Side chains at the interface of a minibinder and a TetR family regulator

The starting design was a 70-residue minibinder that laid its first two helices against a largely helical surface of the target, a TetR family regulatory protein from Streptosporangiales. All structures and outcomes here came from computational prediction and may not reflect real binding.

Target sequence: MVVVAKSRYPSVWAREAAERAAEERRAAEPPSSPTRAQIVRAAVEILDAEGLDALSMRRLGAKLGMGATSLYWYVANKTELLDLAIDEIYREVEVPEEGHWQLAASVFAYSMRQTLLRHPWAARLIGTRANIGPNSMAVAEKCLALFQNAGFHGVEADHAVTTLMAYVLGITTTETAWRETVAAAKMSVEEWLAQHKPAIEYAVRDLPRLRSLMKEVQGDVDPREAQAVRFDFGLKAMLDGLAARLPAS

Starting binder sequence: MSKEEKYVRILAKAVLSERKYYGYDPDDEETKKLDKKILKSILNYLFGWDDYTDDEIAELFEEEEEEEED

This is the structural model for those sequences.
Amino acid sequence: MVVVAKSRYPSVWAREAAERAAEERRAAEPPSSPTRAQIVRAAVEILDAEGLDALSMRRLGAKLGMGATSLYWYVANKTELLDLAIDEIYREVEVPEEGHWQLAASVFAYSMRQTLLRHPWAARLIGTRANIGPNSMAVAEKCLALFQNAGFHGVEADHAVTTLMAYVLGITTTETAWRETVAAAKMSVEEWLAQHKPAIEYAVRDLPRLRSLMKEVQGDVDPREAQAVRFDFGLKAMLDGLAARLPAS
Amino acid sequence: MSKEEKYVRILAKAVLSERKYYGYDPDDEETKKLDKKILKSILNYLFGWDDYTDDEIAELFEEEEEEEED
């Protein structure tokens, strides 16, 4: 049995809740902190341009014209910064609040996928974190409403949201991970495939189903087109399956 | 703006933004053909909307490209 280690330190979200309560006791109108928002946006810019490994408190300080020590007043460590950065990109996610629920869910799924492709560093991180910041929770609330209005009740609405999000994250994370692997090799997708073709052909030599599939992958199908077809297939199959759980209208 | 128009514009924006991730040249004619093909496929397969013309799709992409650059 594998035991997952628990954090002994409060999350940035728990600490912010405590800070908010203290501020409400001291002031009727709590002060704005645009410096924190500026720090988070700068972190997202570094992550987008240079990737996760380039993000450090020193690099962020250099970008902002601040010393790393000054940054620690706002963010305790890189882990908290990443939590804040992830929550920031959820502001880009659109969840339609009107219209037929299957179509609205499809639009949300594409909006979420678009957001993850714009911020590929986030796709793998979201699946390993609690994601309880204000922007992510606002998206979750709207997704819950979408399925509740469709007729899912109680925990089934939560199951539907979870199913949809797991699909979008899983298929998009695979897409970004593969692209990162090819980019790290410093070659085009075409060059990478050509270099690995002999190894792939040997690996599937006695595996007729995989061999037949590999012929389709090595054809003239554009990678964007192939990925779009893959995304749409699973999305429609899943939403149709959810629809089958509802009473006929 | 109708709900249909709002949906289609979000989908068009999604198609346009992923070409940057894939490294495609937005001014290349083969890229433009692919963008159109993908959006029409989404609209037909997921939405059952198969009556968008090539001109309507091209106009949507031009409008969304202008907004994206702002």
């Amino acid at each position: 049995m594998v035991v997952v280690a628990k954090s002994r330190y409060p999350s940035v979200w728990a600490r912010e809740a405590a800070e908010r309560a203290a501020e409400e006791r001291r002031a009727a109108e709590p002060p704005s902190s645009p410096t924190r928002a500026q720090i988070v946006r700068a972190a997202v810019e570094i992550l987008d341009a240079e990737g996760l490994d380039a993000l450090s408190m020193r690099r962020l300080g250099a970008k902002l014209g601040m010393g790393a020590t000054s940054l620690y007043w706002y963010v305790a460590n890189k882990t908290e910064l990443l939590d804040l950065a992830i929550d920031e990109i959820y502001r880009e996610v659109e969840v339609p609040e009107e219209g037929h629920w299957q179509l609205a869910a499809s639009v949300f799924a594409y909006s979420m996928r678009q957001t993850l492709l714009r911020h590929p560093w986030a796709a793998r991180l979201i699946g390993t974190r609690a994601n309880i910041g204000p922007n992510s929770m606002a998206v979750a609330e709207k997704c819950l409403a979408l399925f509740q209005n469709a007729g899912f009740h109680g925990v089934e609405a939560d199951h539907a949201v979870t199913t949809l999000m797991a699909y979008v994250l899983g298929i998009t994370t695979t897409e970004t991970a593969w692209r990162e692997t090819v980019a790290a090799a410093k070659m085009s997708v075409e060059e990478w495939l050509a270099q690995h073709k002999p190894a792939i052909e040997y690996a599937v030599r006695d595996l007729p189903r995989l061999r037949s599939l590999m012929k389709e992958v090595q054809g003239d199908v554009d990678p964007r087109e192939a990925q779009a077809v893959r995304f749409d297939f699973g999305l429609k199959a899943m939403l149709d399956g959810l629809a089958a759980r509802l009473p006929a209208s | 703006m109708s709900k249909e128009e709002k949906y289609v514009r979000i989908l068009a924006k999604a198609v346009l933004s992923e070409r940057k991730y894939y490294g495609y040249d937005p001014d290349d004619e083969e890229t433009k053909k692919l963008d159109k093909k993908i959006l029409k496929s989404i609209l037909n397969y997921l939405f059952g909307w198969d009556d968008y013309t090539d001109d309507e799709i091209a106009e949507l992409f031009e409008e969304e490209e202008e907004e994206e650059e702002d």

At one end of the interface, binder Tyr7 and Phe47 rested on a hydrophobic patch around target Leu103 and Val107. In the middle, binder Leu11, Ala14, Ile42 and Leu46 gathered around target Tyr110. At the other end, binder Tyr21 and Tyr22 reached target Arg179, beside a charged stretch containing target Asp222, Arg224 and Glu225. Each mutant was compared with the parent sequence, meaning the best design up to that point, and every replacement was made in the binder.

The first mutant was Y22N/Y24I/L46M. Binder Tyr22 had hydrogen-bonded to target Glu175 and lain against Arg179 and Arg224. Binder Tyr24 had hydrogen-bonded to target Asp222 and touched Arg224, while binder Leu46 had met target Tyr110, Asp232 and Lys236. Owing to these replacements, the predicted complex weakened greatly. No reliable binding arrangement emerged. Losing both aromatic rings and their hydrogen bonds was a plausible cause, but the three changes could not be separated.

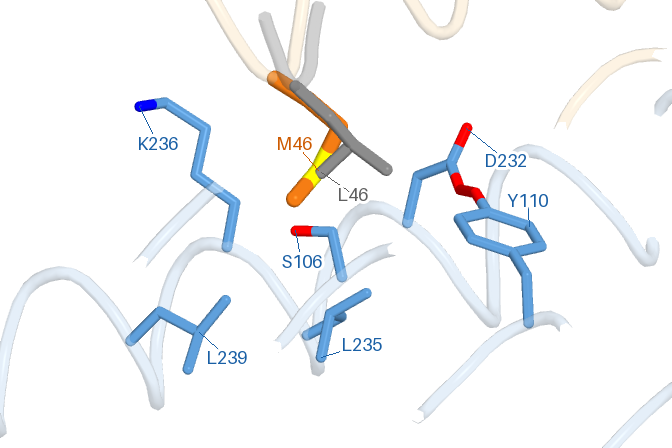
L46M near target Tyr110, Asp232 and Lys236, with the old side chain gray, the new one orange and target residues blue. The close-ups each come from a single predicted structure, whose polar contacts are dashed; the text follows the consensus of the predictions, so the two can differ.

L34K replaced a leucine in the second helix that had rested against target Asp222 and Arg224. With L34K, the binder was predicted to grip the target better, and the mutant became the parent sequence. The lysine formed a salt bridge with Asp222, although binder Tyr24 lost its hydrogen bond to that residue and binder Val15 and Tyr22 lost contacts with Arg224. In this setting, pairing opposite charges probably outweighed those losses.

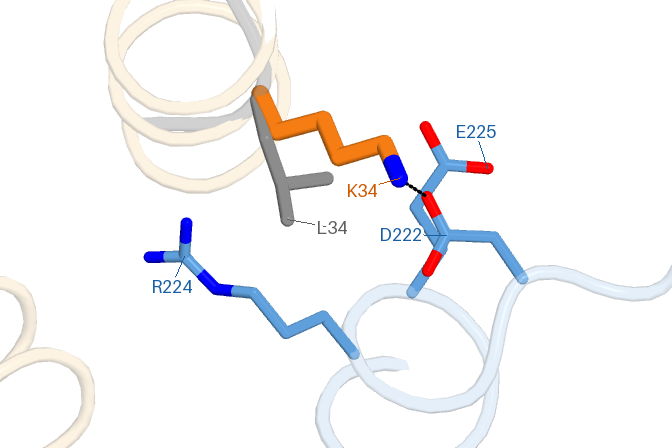
L34K beside target Asp222, Arg224 and Glu225.

In V15I/Y22F/K37T, the original Val15 had only grazed target Arg224, Tyr22 had hydrogen-bonded to target Glu175 and touched Arg179, and Lys37 had formed a salt bridge with target Glu225. The variant showed sharply reduced predicted binding and could not be placed with confidence. Phenylalanine lacks the tyrosine hydroxyl and threonine lacks a charge, so either lost polar interaction might have mattered, as might the extra bulk at position 15.

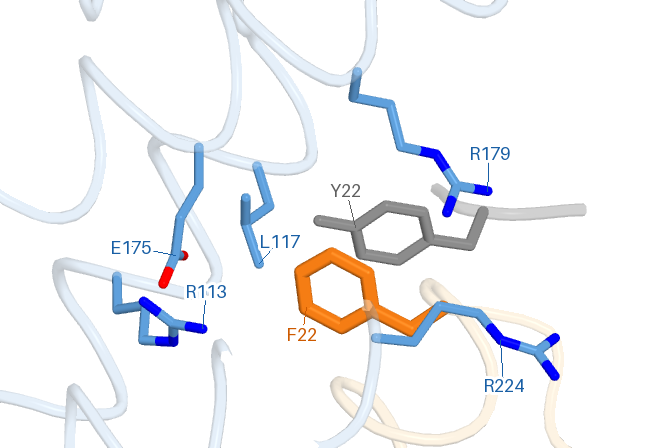
Y22F among target Glu175, Arg179 and Arg224.

L11I altered a leucine lying against target Tyr110. Once this replacement was made, the modelled interaction was severely undermined, leaving no dependable docking position. Isoleucine is the same size as leucine but branches closer to the backbone. That shape may have fitted poorly against the tyrosine ring or within the binder itself.

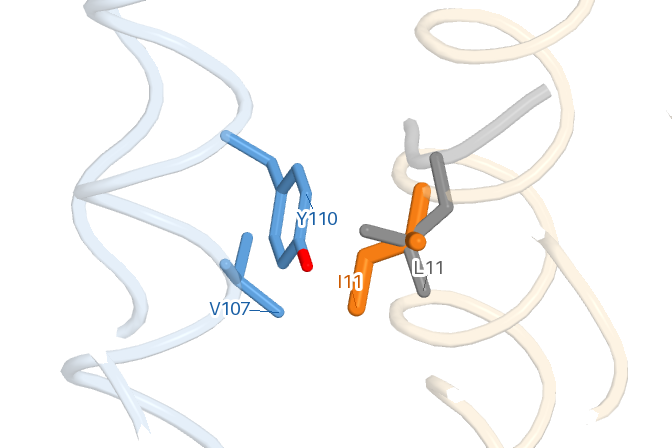
L11I next to target Val107 and Tyr110.

K3A/E18A/E68L removed three charges. Binder Lys3 had touched target Glu98 and Gly99, and binder Glu68 had paired with target Arg118. Binder Glu18 had paired with target Arg113 but also sat near the like-charged Glu175. This variant was predicted to be a better binder than the parent sequence and took its place. Ala3 only brushed Glu98, Ala18 touched target Arg224, and Leu68 made no lasting contact. The backbone of binder Ala14 gained a hydrogen bond to target Gln114. Relief of repulsion at position 18 may have helped, though no replacement was tested alone.

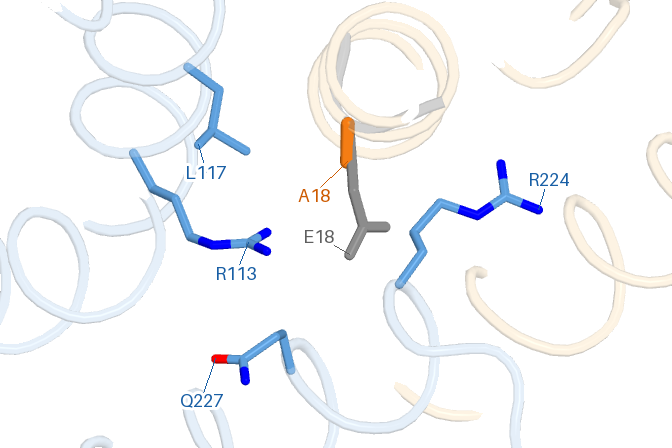
E18A near target Arg113, Leu117 and Arg224.

Y7F/Y21N changed tyrosines at opposite ends of the first helix. Tyr7 had nestled among target Pro96, Leu103, Ala104 and Val107 and hydrogen-bonded to the backbone of Glu98. Tyr21 had covered target Leu117, Pro120, Thr176 and Arg179. Owing to this pair, the complex was expected to weaken greatly, and its geometry became uncertain. One replacement removed a bonding hydroxyl and the other a broad ring, and either could have been responsible.

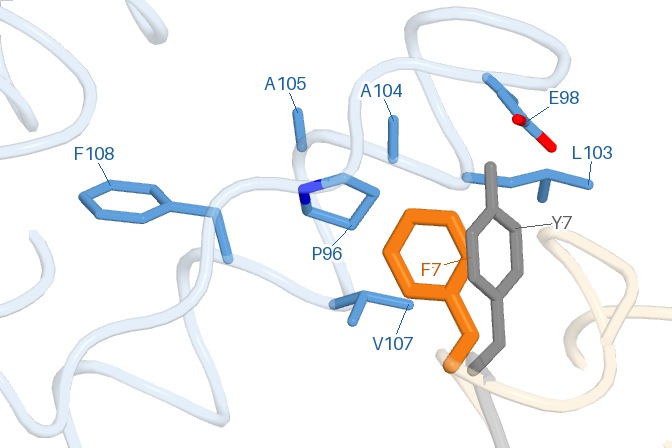
Y7F, laid onto the earlier design's pose, near target Pro96, Glu98, Leu103 and Val107.

A18H enlarged the alanine that touched target Arg224. With A18H, the binder gripped the target far worse in the prediction. Yet the histidine hydrogen-bonded to target Arg113 and Glu175 and touched Leu117 and Arg224, while binder Ser17 lost contact with target Arg118. The contacts did not explain so large a drop. Perhaps enclosing a bulky polar ring among charged groups cost more than the new bonds returned.

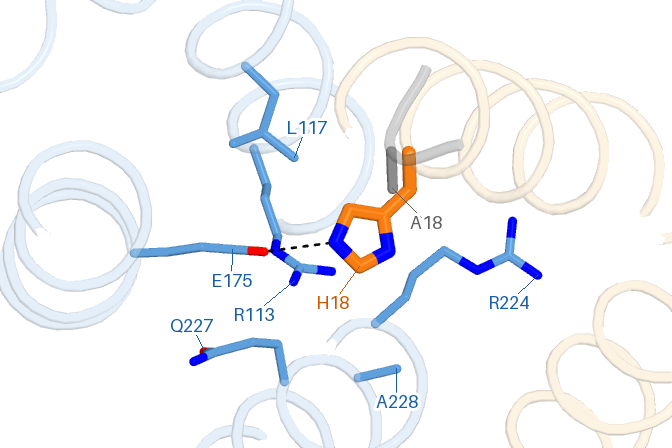
A18H among target Arg113, Leu117, Glu175 and Arg224.

Y7N/V15Y/D35W replaced the tyrosine on the target's hydrophobic patch, the valine at the edge of target Arg224, and an aspartate that had formed a salt bridge with that arginine. The variant showed much poorer predicted binding, with no trustworthy placement. Asparagine probably could not cover the patch, and two large rings might have crowded Arg224 just as it lost an acidic partner. The individual contributions remained unknown.

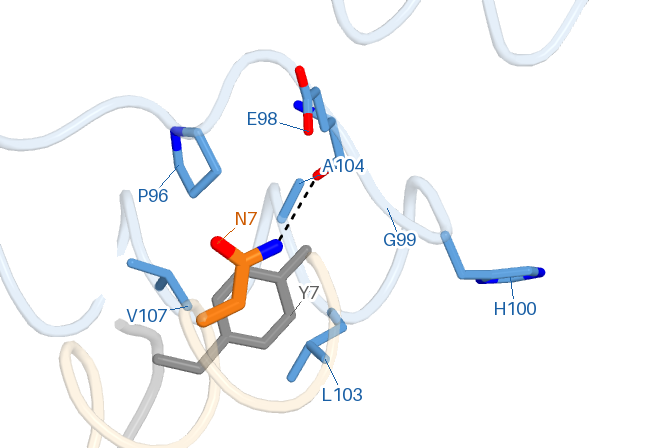
Y7N near target Pro96, Glu98, Leu103 and Val107.

In A18F/D35E/F47N, the original Ala18 and Asp35 had both engaged target Arg224, and Phe47 had rested on target Leu103, Ser106 and Val107. Once these replacements were made, the predicted interaction was badly undermined and no convincing complex formed. Bulk at position 18 was suspect, given the histidine result, but so was a polar asparagine on the hydrophobic patch. Even the longer acid at position 35 could not be excluded.

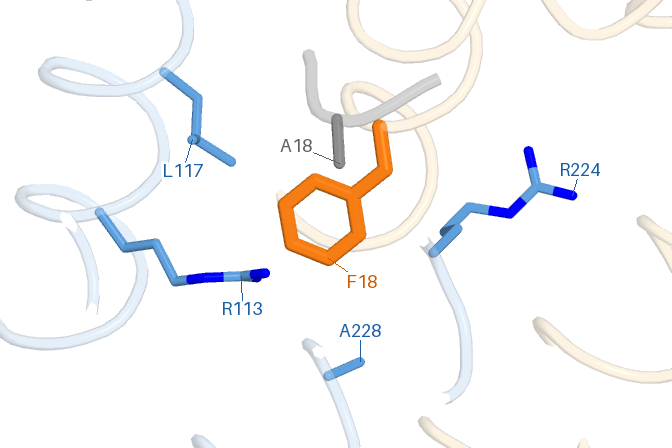
A18F near target Arg113, Leu117 and Arg224.

F47M changed only that phenylalanine on target Leu103, Ser106 and Val107. The variant was computed to be a better binder than the parent sequence and was carried forward. Methionine kept the contacts with Leu103 and Val107, while binder Leu11 reached target Val107, binder Leu46 reached target Ser106, and binder Tyr24 regained target Arg224. A flexible hydrophobic chain probably let its neighbors settle more closely than the rigid ring had.

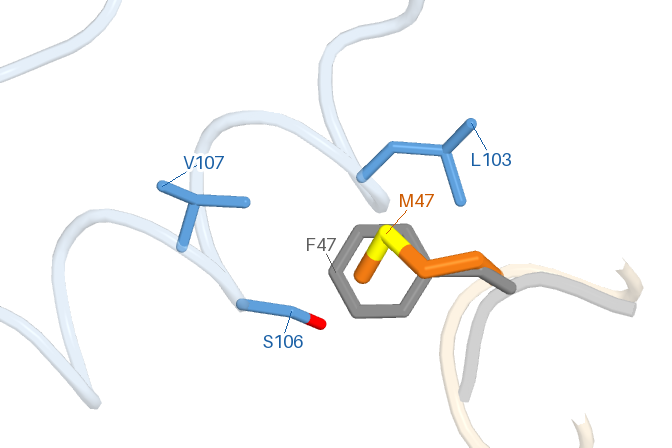
F47M against target Leu103, Ser106 and Val107.

Y45R replaced a tyrosine that had spanned target Asp232, Phe233 and Lys236. Owing to Y45R, the modelled complex weakened markedly. Arginine formed a salt bridge with Asp232 but left Phe233 and Lys236. Binder Tyr7, Leu11 and Leu46 also lost contact with target Ala104, Val107 and Asp232, respectively. The charge pair apparently could not make up for the ring's packing.

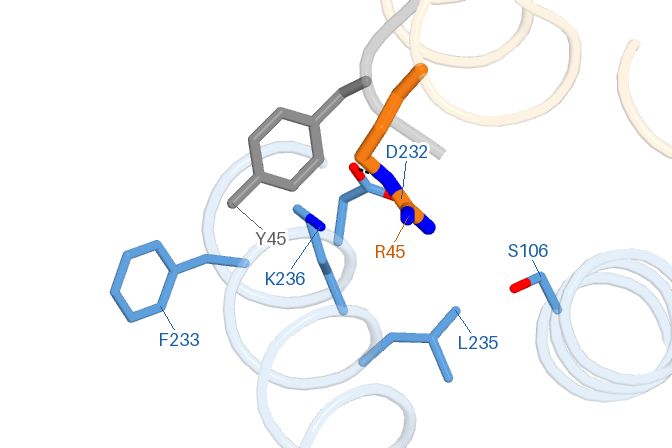
Y45R beside target Asp232, Phe233 and Lys236.

S17A removed the hydroxyl from a serine lying against target Gln114. With S17A, the binder was predicted to grip about as well as before, and the parent sequence was retained. Alanine still touched Gln114, and binder Ala3 slipped off target Glu98. The hydroxyl seemed to contribute little.

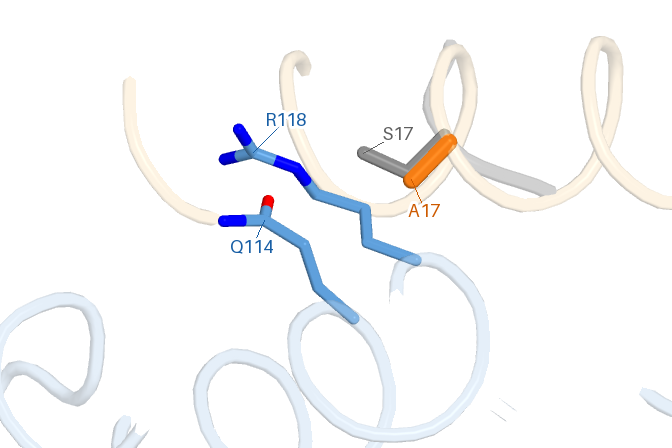
S17A near target Gln114 and Arg118.

K34L restored the original leucine in place of a lysine that by then touched target Asp222 without a salt bridge. The variant showed essentially unchanged predicted binding and was not adopted. Leucine lay against target Asp222, Arg224 and Glu225. The lysine's earlier advantage therefore seemed to depend on its surroundings.

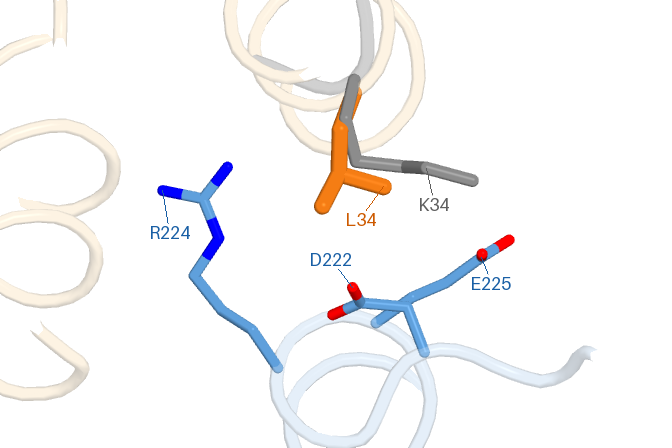
K34L beside target Asp222, Arg224 and Glu225.

Y21F/I42T altered the tyrosine on target Leu117, Pro120, Thr176 and Arg179, and an isoleucine on target Tyr110. Once both were made, the predicted interaction was undermined. Phe21 kept the same partners and added a backbone hydrogen bond with Arg179, while Thr42 still touched Tyr110 and hydrogen-bonded to target Asp232. However, binder Ala3, Leu11 and Leu46 lost contact with target Glu98, Val107 and Ser106, respectively. The smaller, polar threonine may have loosened the central packing, though it was not tested alone.

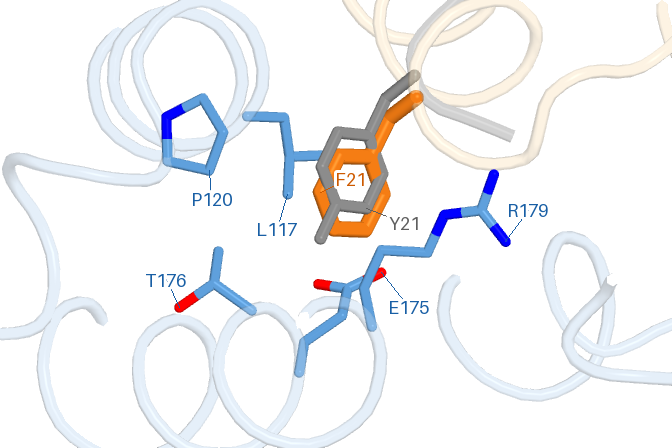
Y21F against target Leu117, Pro120, Thr176 and Arg179.

S17A/Y24E combined the change beside target Gln114 with replacement of the loop tyrosine that had hydrogen-bonded to target Asp222 and touched Arg224. This variant was expected to be a better binder than the parent sequence and succeeded it. Ala17 stayed on Gln114, and Glu24 formed a salt bridge with Arg224 despite lying near the like-charged Asp222. Since S17A alone had made little difference, the glutamate was the likelier source of the gain.

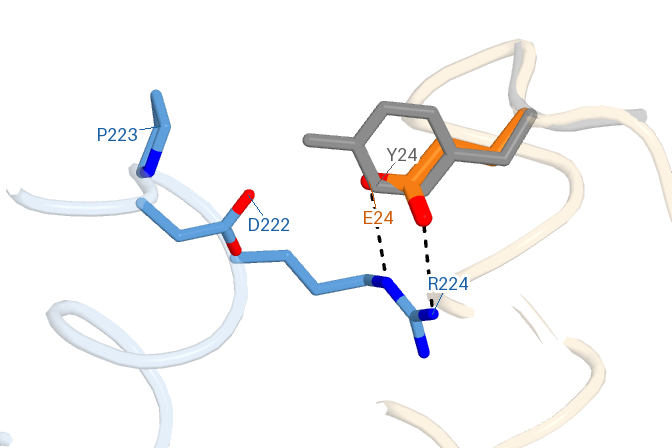
Y24E near target Asp222, Pro223 and Arg224.

D35M/I42Q replaced the aspartate paired with target Arg224 and the isoleucine resting on target Tyr110. Owing to these replacements, the computed complex weakened drastically and had no well-defined arrangement. Losing the salt bridge, placing a polar amide in the hydrophobic center, or both could have been the cause.

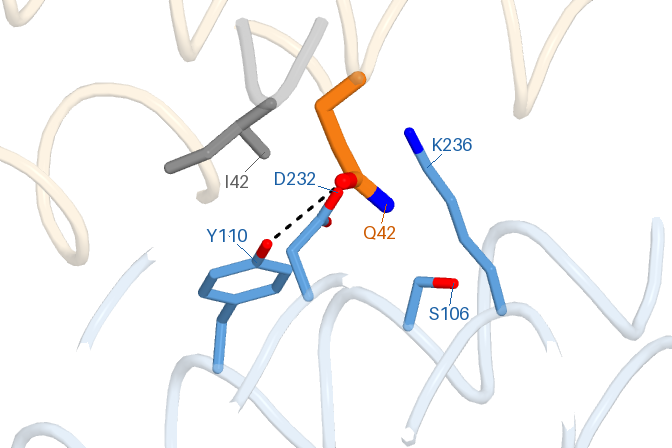
I42Q near target Tyr110, Asp232 and Lys236.

In K20D/K34L, the original Lys20 had made no persistent target contact. Lys34 had touched target Asp222, Arg224 and Glu225, again pairing with the aspartate but lying near the arginine's positive charge. With these replacements, the predicted grip was about the same, and the parent sequence stood. Asp20 made no lasting contact either, and Leu34 touched the same neighbors. Attraction and repulsion at the lysine may have roughly cancelled.

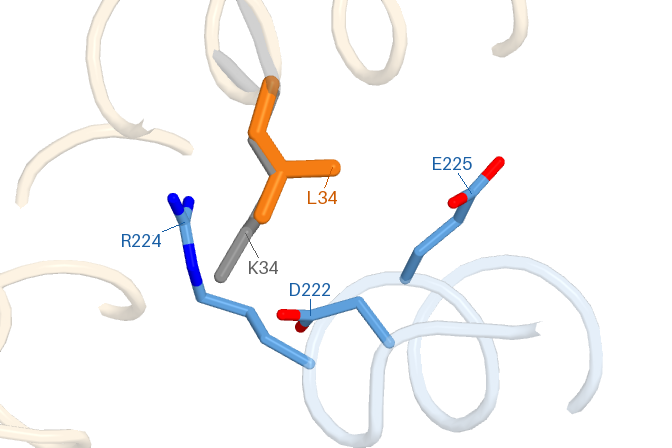
K34L near target Asp222, Arg224 and Glu225.

Y45R was then made in the newer parent sequence, where the tyrosine still covered target Asp232, Phe233 and Lys236. The variant showed reduced predicted binding, though less severely than before. Arginine paired with Asp232 and this time kept Lys236, but again left Phe233. Despite some added contacts elsewhere, binder Tyr7 lost target Ala104, and binder Leu46 lost target Asp232 and Leu235. The ring again appeared to support packing beyond its own position.

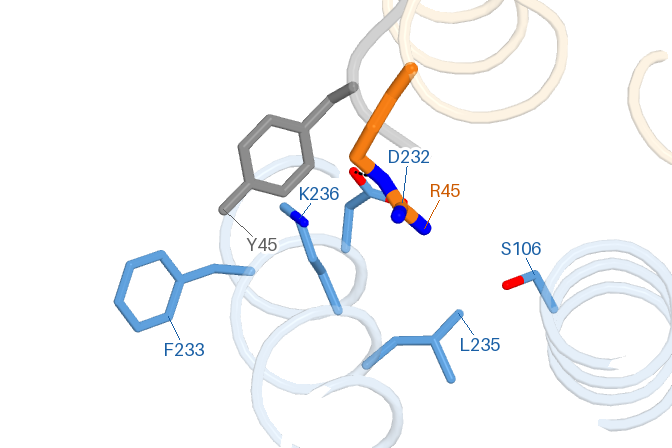
Y45R near target Asp232, Phe233, Leu235 and Lys236.

The best design overall carried K3A/S17A/E18A/Y24E/L34K/F47M/E68L. It was predicted to bind far better than the starting design, and its interface was modelled with confidence.

Final binder sequence: MSAEEKYVRILAKAVLAARKYYGEDPDDEETKKKDKKILKSILNYLMGWDDYTDDEIAELFEEEEEELED

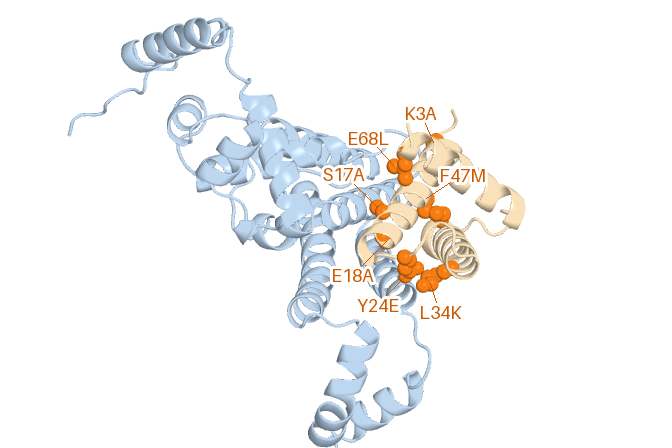
The whole final complex, with the target pale blue, the binder pale orange and side chains that differ from the start as orange spheres.

The predictions favored a closely fitted hydrophobic core. Around target Leu103, Val107 and Tyr110, they preferred methionine to phenylalanine at binder position 47 and leucine to isoleucine at 11, alongside the retained Ile42 and Leu46. Tyrosine was preferred to arginine at 45, against target Phe233. Binder Tyr7, Tyr21 and Tyr22 also carried the interface, although they were only ever changed in combination. Alanine suited position 18 and sufficed at 17.

At the charged edge, the predictions favored acids at binder positions 24 and 35 facing target Arg224, with Lys37 retained opposite target Glu225 and either lysine or leucine at 34. They argued against bulky rings at 18 and, less conclusively, against polar side chains at 42 and 47 or shrinking the interface tyrosines at 7, 21 and 22. A new hydrogen bond or salt bridge did not earn its place when the surrounding packing suffered.